Design review of a minibinder against a Knr4/Smi1-like protein

The target is a Knr4/Smi1-like domain-containing protein from Bacillota.

Target sequence: MRRIKWERTHDPITEQIISEVEEKFNVIFPQDYKNCVMKYNGGHPVPNIFFFEDGEEGVFDCLLSYTNEYISITVTYDIISPYIPKEIIPFATDPFGNKICFDFRNDKHSPAIVFYDSDECDEQAIEYICSTFTNLIDSLHFSENE

Starting binder, 69 residues: MEELIKVFDKKANELGVNEQDYLYIGFLFFYLLQRMAEGPEYFGYSFEQKKQATEDFVEKKAEVPKKAQ

Co-folded model of the target and the binder:
């Protein structure tokens, strides 16, 4: 996994805290993501621009926090799940409230990375990004105008 | 910021947004408020410009297609 500077992190979390969320969502998160979020809970990566598969760019604002009472990963899922397939589980956000998600529909052990567009609903809201969390992180780069 | 929350509430009520959609749009509105407070794209905006942006935001999010009722 590419080295990223993680800023404004919340307190580190344990694997037990992640396991409680996994049980609630009835999923097992990828280990590369879990290793990252345990250290950098709620963190903002630098650089933070990612590529979709087609070469368009998106913004990775921060990982969803397991410990924030107001904008936690569980609160986020509870609010958005009525509008998306249940197997789409958010784990990060852009600055606009769109979500970066695991898509467990095709493989419960190797979920794809997809984007949830808050201006759409259902299948139309879901856009493929890449195959793994590590691939997403390795794609992070600086904006040209930064 | 408290005044922009009132603008949000008034517009959502005018559009007849149901409780579930209100929570969803309010959740997204939090991100807009953060950008208005801290983001460079809103530097120099007057209150009237922020009010218009809030109203436009609510209208746009309320128009997002939903599954059949």
């Amino acid at each position: 996994m590419r080295r990223i500077k993680w800023e404004r992190t919340h307190d580190p979390i344990t694997e037990q805290i992640i396991s409680e969320v996994e049980e609630k969502f009835n999923v097992i998160f990828p280990q590369d993501y879990k290793n990252c979020v345990m250290k950098y809970n709620g963190g903002h990566p630098v650089p933070n621009i990612f590529f979709f598969e087609d070469g368009e760019e998106g913004v990775f604002d921060c990982l969803l926090s397991y410990t924030n009472e107001y904008i936690s990963i569980t609160v986020t899922y509870d609010i958005i799940s009525p509008y998306i397939p249940k197997e789409i589980i958010p784990f990060a956000t852009d600055p606009f409230g769109n979500k970066i998600c695991f898509d467990f529909r095709n493989d419960k052990h190797s979920p794809a990375i997809v984007f949830y567009d808050s201006d759409e609903c259902d299948e139309q809201a879901i856009e493929y990004i890449c195959s793994t969390f590590t691939n997403l992180i390795d794609s992070l780069h600086f904006s040209e105008n930064e | 910021m408290e005044e922009l929350i009132k603008v949000f509430d008034k517009k959502a009520n005018e559009l007849g947004v149901n409780e579930q959609d209100y929570l969803y749009i309010g959740f997204l509105f939090f991100y807009l408020l953060q950008r208005m407070a801290e983001g460079p794209e809103y530097f120099g905006y007057s209150f009237e410009q922020k009010k218009q942006a809030t109203e436009d935001f609510v209208e746009k999010k309320a128009e997002v297609p939903k599954k059949a009722q």

All structures and binding changes here are computed, and none is confirmed by measurement.

Step 1. As far as predicted binding goes, Y31F is strongly detrimental. In the starting design, which remains the baseline, Y31 on the binder's second helix rests against target T93, P95, F96 and G97 and hydrogen-bonds to target K99. Phenylalanine keeps the ring but lacks the hydroxyl, and the variant cannot be placed reliably on the target. The bond to K99 may matter in this particular design.

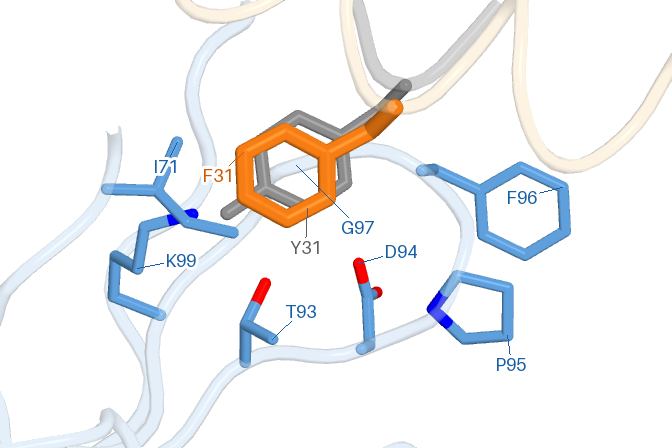
Y31F beside target T93, P95, F96 and K99, with the old side chain gray, the new one orange and target residues blue. These views use one predicted model apiece and draw its polar contacts as dashes; the text follows the consensus of the predictions, so the two can differ.

Step 2. The D21F variant probably binds far less strongly than the baseline. Binder D21, near the start of the second helix, accepts a hydrogen bond from target Y83. Phenylalanine is bulkier and cannot make that bond, which may be why no dependable binding pose emerges.

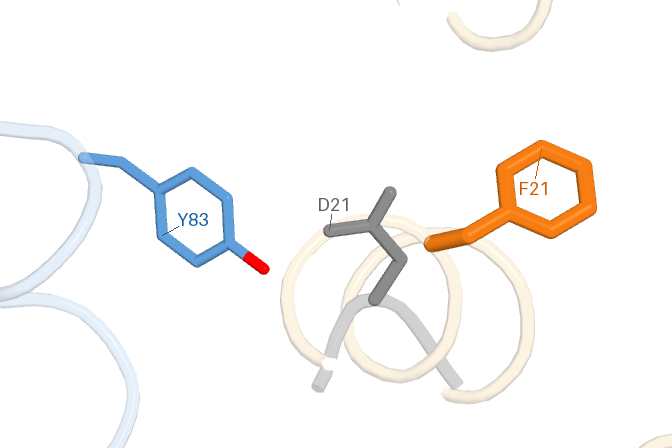
D21F near target Y83, with the variant laid onto the earlier design's pose.

Step 3. Following Y31K, the binder is predicted to bind much more weakly, and its position on the target is uncertain. Lysine replaces the ring that covers target P95 and F96 with a flexible chain and may bring a positive charge near target K99. Either change could be costly.

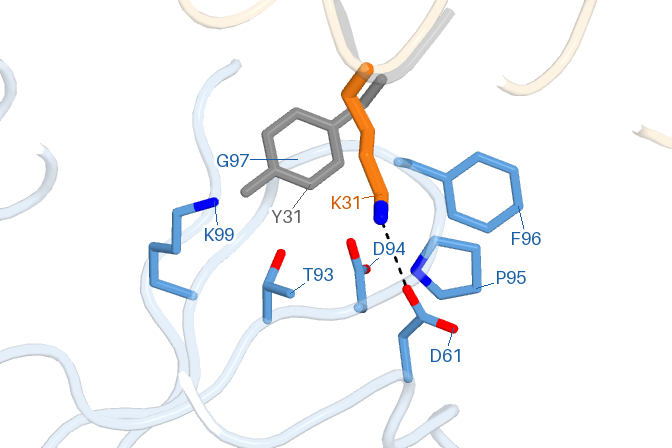
Y31K among target D61, P95, F96 and K99.

Step 4. Variant F27H is predicted to be strongly affinity-enhancing and becomes the baseline. Binder F27, midway along the second helix, lies against target I71, T76, I79 and K99. Histidine gives up I71, keeps the others and adds a hydrogen bond to K99, so a smaller ring with a polar edge seems to suit this partly polar site. Elsewhere, binder Q20 gains a hydrogen bond to target Y83, and binder K66 bonds to target Y116 and the S118 backbone. Binder K60 loses its salt bridge to target D119, and binder K61 its bond to target S118.

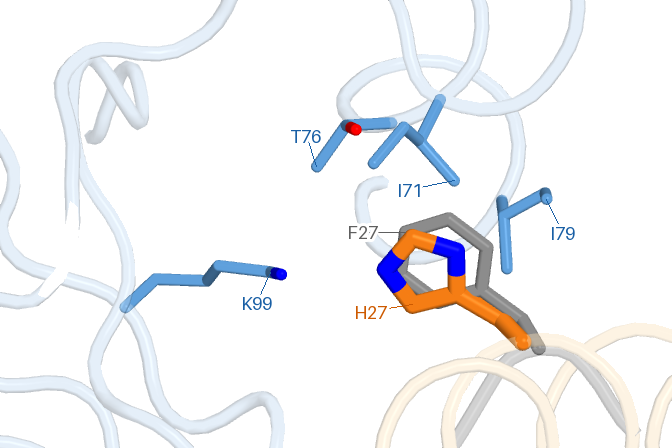
F27H with target I71, T76, I79 and K99.

Step 5. Against the target, the Y31S+V64D+K66I variant is predicted to perform far worse than the baseline, and it has no trustworthy pose. Serine removes the ring at binder position 31. In the binder's tail, aspartate puts a negative charge where V64 touches target D119, and isoleucine cannot make K66's hydrogen bonds to target Y116 and the backbone of S118 and E120. Any of these could contribute.

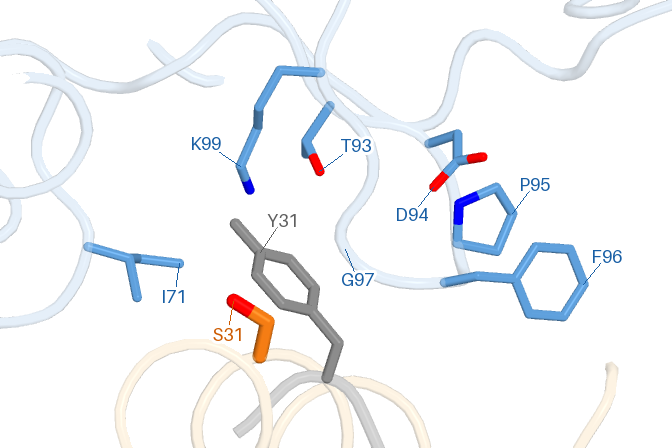
Y31S with target T93, P95, F96 and K99.

Step 6. Judged against the baseline, L23G+F30Y+A68I confers diminished predicted binding. Binder Y30 meets target I71 just as F30 does, while binder positions 23 and 68 only graze the target before and after. Binder Q20 loses contact with target P82. Glycine may destabilize the second helix, but the contacts do not single out a cause.

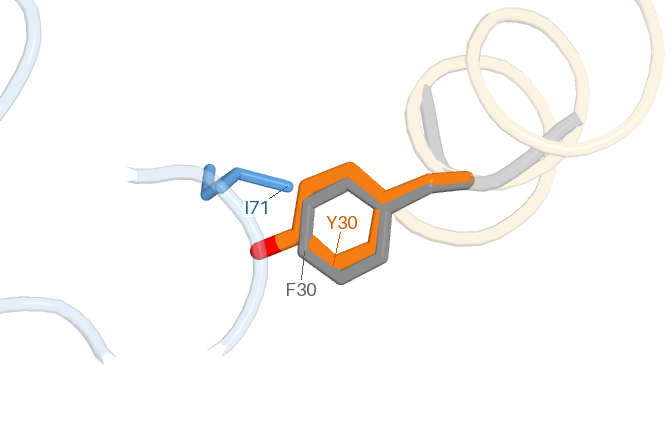
F30Y next to target I71.

Step 7. For binding the target, D21Q+P65Q+Q69V is predicted to be highly detrimental. Binder Q21 only brushes target Y83, losing the aspartate's hydrogen bond, and binder Q65 now bonds to and leans on that tyrosine. Binder position 69 loses its backbone bond to target P82, and binder K66 lets go of target Y83, Y116 and S118, although binder K61 regains S118. The rearranged tail apparently does not make up for these losses.

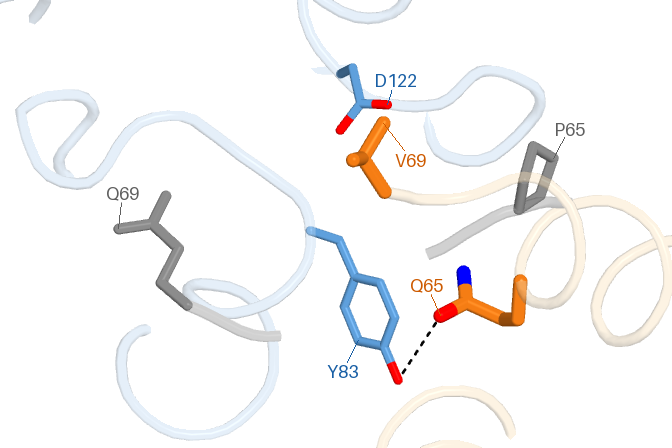
Q69V and P65Q with target Y83 and D122, the old binder laid onto the new pose.

Step 8. The D21K+Y31F+R35S variant probably binds much less strongly, and no convincing complex is obtained. The mutations remove side chains or groups that hydrogen-bond along the binder's second helix: D21 to target Y83, Y31 to target K99, and R35 to the target's P95 backbone. Serine is also too short to cover target P95 and F96 as arginine does. Their separate costs are unknown.

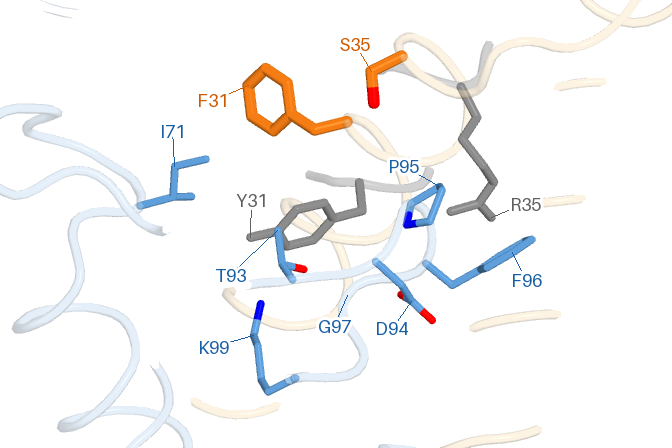
Y31F and R35S with target P95, F96 and K99, the variant laid onto the earlier design's pose.

Step 9. Following Y31F, now on the baseline carrying H27, the binder is expected to bind more weakly. The phenyl ring keeps its place against target T93, P95, F96 and G97, and only the hydrogen bond to target K99 disappears. The penalty is milder than in step 1, perhaps because binder H27 also engages K99.

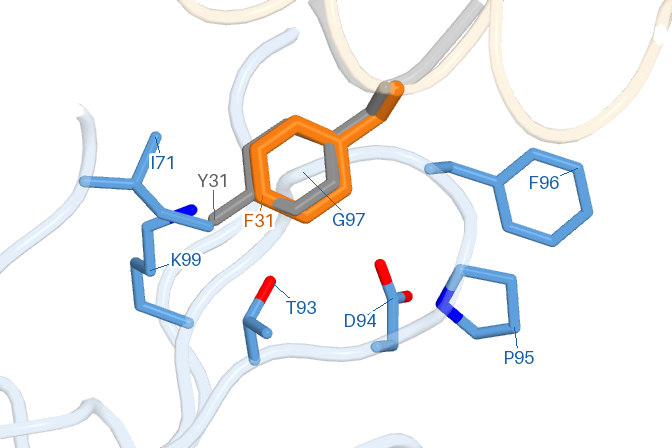
Y31F with target T93, P95, F96, G97 and K99.

Step 10. Variant L23K+Y24W+E38D is predicted to be affinity-enhancing, and all three mutations enter the baseline. Binder W24 keeps the tyrosine's contacts with target I79, I80, Y83 and S118 and its hydrogen bond to Y116, but drops the bond to the S118 backbone. The larger ring may fill this mostly hydrophobic site better, though this step cannot assign the credit. Binder K23, like the leucine, scarcely reaches target I79, and binder D38 loses the glutamate's salt bridge to target R8.

Elsewhere, binder K60 and K61 recover their bonds to target D119 and S118, respectively, and binder D21 adds a backbone bond to target Y83. Binder Q20 loses some of its hold on Y83, and binder K66 its bond to target Y116.

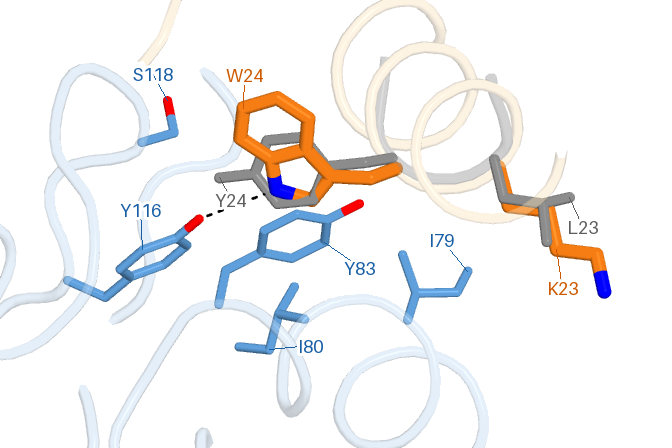
Y24W and L23K with target I79, I80, Y83, Y116 and S118.

Step 11. Against the target, the D21P+H27L+K66F variant is expected to perform much worse than the baseline, and its pose is unresolved. Proline removes binder D21's side-chain bond to target Y83 and constrains the backbone, while leucine cannot make binder H27's bond to target K99. These are likelier causes than the change at binder K66, which by now only skims target C121.

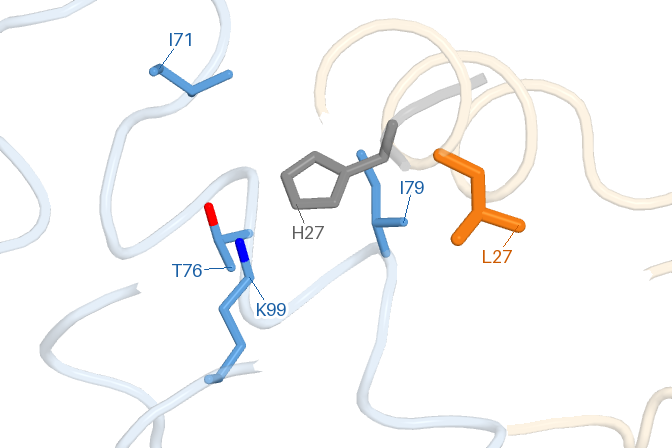
H27L with target I71, T76, I79 and K99, the variant laid onto the earlier design's pose.

Step 12. Relative to the baseline, Q20P+W24F+R35K confers sharply diminished predicted binding, with no reliable placement on the target. Proline alters binder position 20, which touches target P82 and bonds to Y83 through its backbone. Phenylalanine cannot make binder W24's bond to target Y116, and lysine may not reproduce binder R35's bond to the target's P95 backbone. The mutations cannot be judged separately.

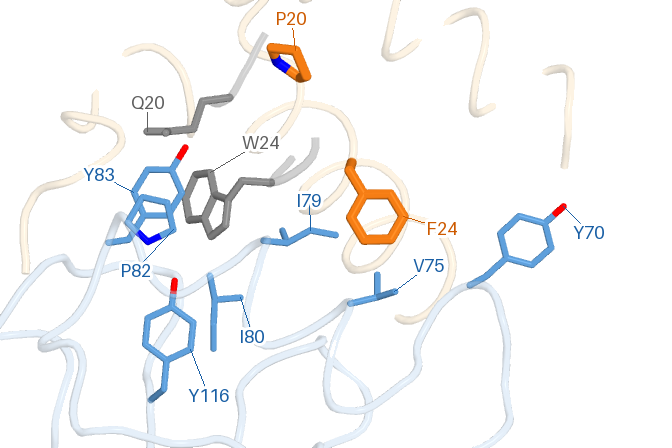
W24F and Q20P with target I79, I80, P82, Y83 and Y116, the variant laid onto the earlier design's pose.

Step 13. As far as predicted binding goes, P65A+K66E+K67G is about neutral, and the baseline stays. Binder positions 65 and 66 make faint contact at most, before or after. Glycine removes binder K67's salt bridge to target D122, and binder W24 loses contact with target S118. That these losses are tolerated suggests this stretch of the tail contributes little in the current design.

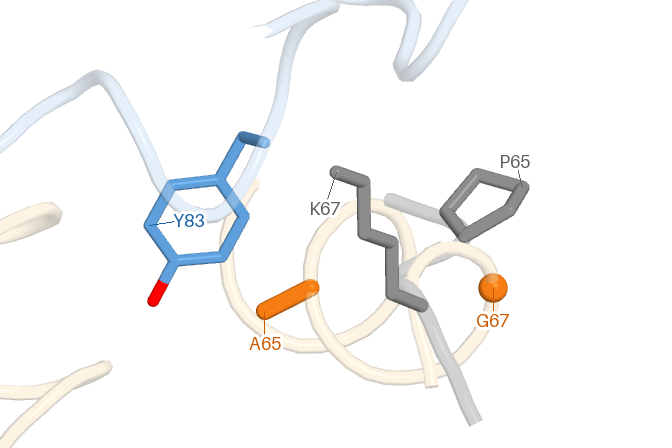
K67G and P65A with target Y83, the old binder laid onto the new pose.

Step 14. The R35K+E41G+K60L variant probably binds far less strongly. Binder K35 still touches target F96 but loses arginine's contact with P95 and the bond to its backbone. Leucine at position 60, on the binder's third helix, removes the salt bridge to target D119, and glycine ends loop residue E41's slight contact with target F96. The losses at 35 and 60 are plausible causes, but neither is isolated.

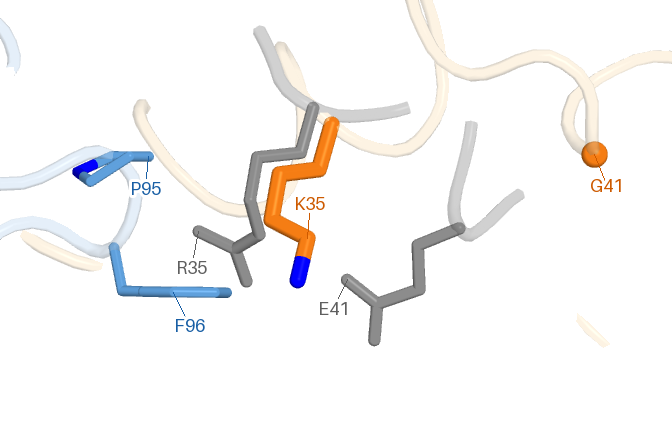
R35K and E41G with target P95 and F96.

Step 15. Following W24Y, the binder is predicted to bind more weakly. Tyrosine touches the same target residues, keeps the bond to Y116 and even restores the one to the S118 backbone. Binder Q69 also gains contact with target Y83. However, binder Q20 and D21 lose their backbone bonds to Y83, and binder K60 its salt bridge to target D119. This single reversal supports a contribution from tryptophan in step 10, possibly through how it seats the helix.

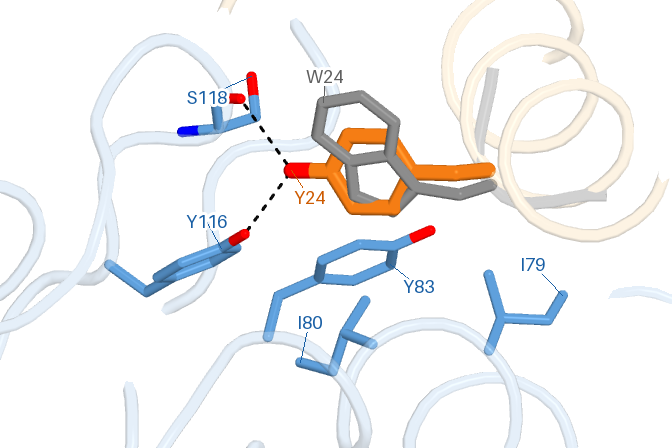
W24Y with target I79, I80, Y83, Y116 and S118.

Step 16. Variant Y31K is predicted to be strongly affinity-lowering on this baseline. The lysine forms a salt bridge with target D61 and still lies along target P95, F96 and G97, but it loses T93 and the hydrogen bond to K99. The new charge pair appears to be a poor substitute for an aromatic ring.

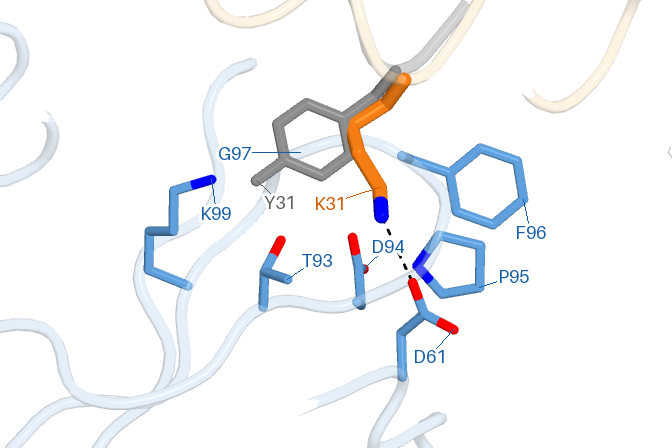
Y31K with target D61, T93, P95, F96 and K99.

Step 17. Against the target, the Y31F variant is predicted to perform on par with the baseline, which is retained. The ring keeps its contacts with target T93, P95, F96 and G97 and loses the bond to K99. That is the same local change as in step 9, so these contacts do not explain the different outcome. The rest of the interface may now make the hydroxyl dispensable.

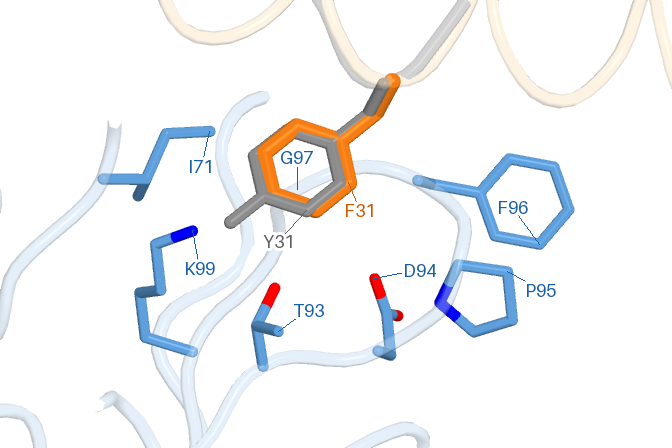
Y31F among target T93, P95, F96, G97 and K99.

The best design overall comes from step 10 and carries L23K+Y24W+F27H+E38D. It has a confidently modelled interface and is predicted to bind far better than the start.

Final binder: MEELIKVFDKKANELGVNEQDYKWIGHLFFYLLQRMADGPEYFGYSFEQKKQATEDFVEKKAEVPKKAQ

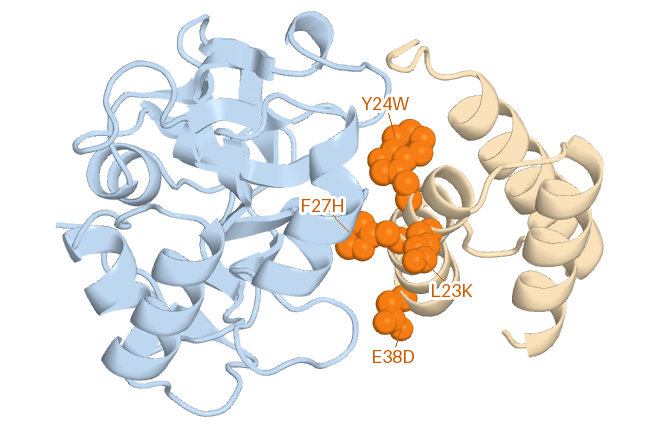
The whole final complex, with the target pale blue, the binder pale orange and side chains that differ from the start as orange spheres.

The predictions favor an interface carried by the binder's second helix, with rings at positions 24, 27 and 31. Tryptophan is preferred to tyrosine at 24, where it lies against target I79, I80 and Y83 and bonds to Y116. Histidine is preferred to phenylalanine at 27, where it can bond to target K99. Position 31 needs an aromatic ring over target P95 and F96. Tyrosine is the safer choice there, since phenylalanine matches it only in the final background.

Around these rings, the predictions favor keeping binder Q20 and D21 at target Y83, and binder R35 at the target's P95 backbone. The favored design also keeps hydrophobic binder L28 against target G97 and S118, binder F30 against target I71, and binder K60 and K61 paired with target D119. Apart from D21, none of these is tested alone. Binder positions 65 to 67 appear tolerant in the final design. The changes to avoid are lysine at 31, phenylalanine at 21, and combinations that strip hydrogen bonds from the second helix.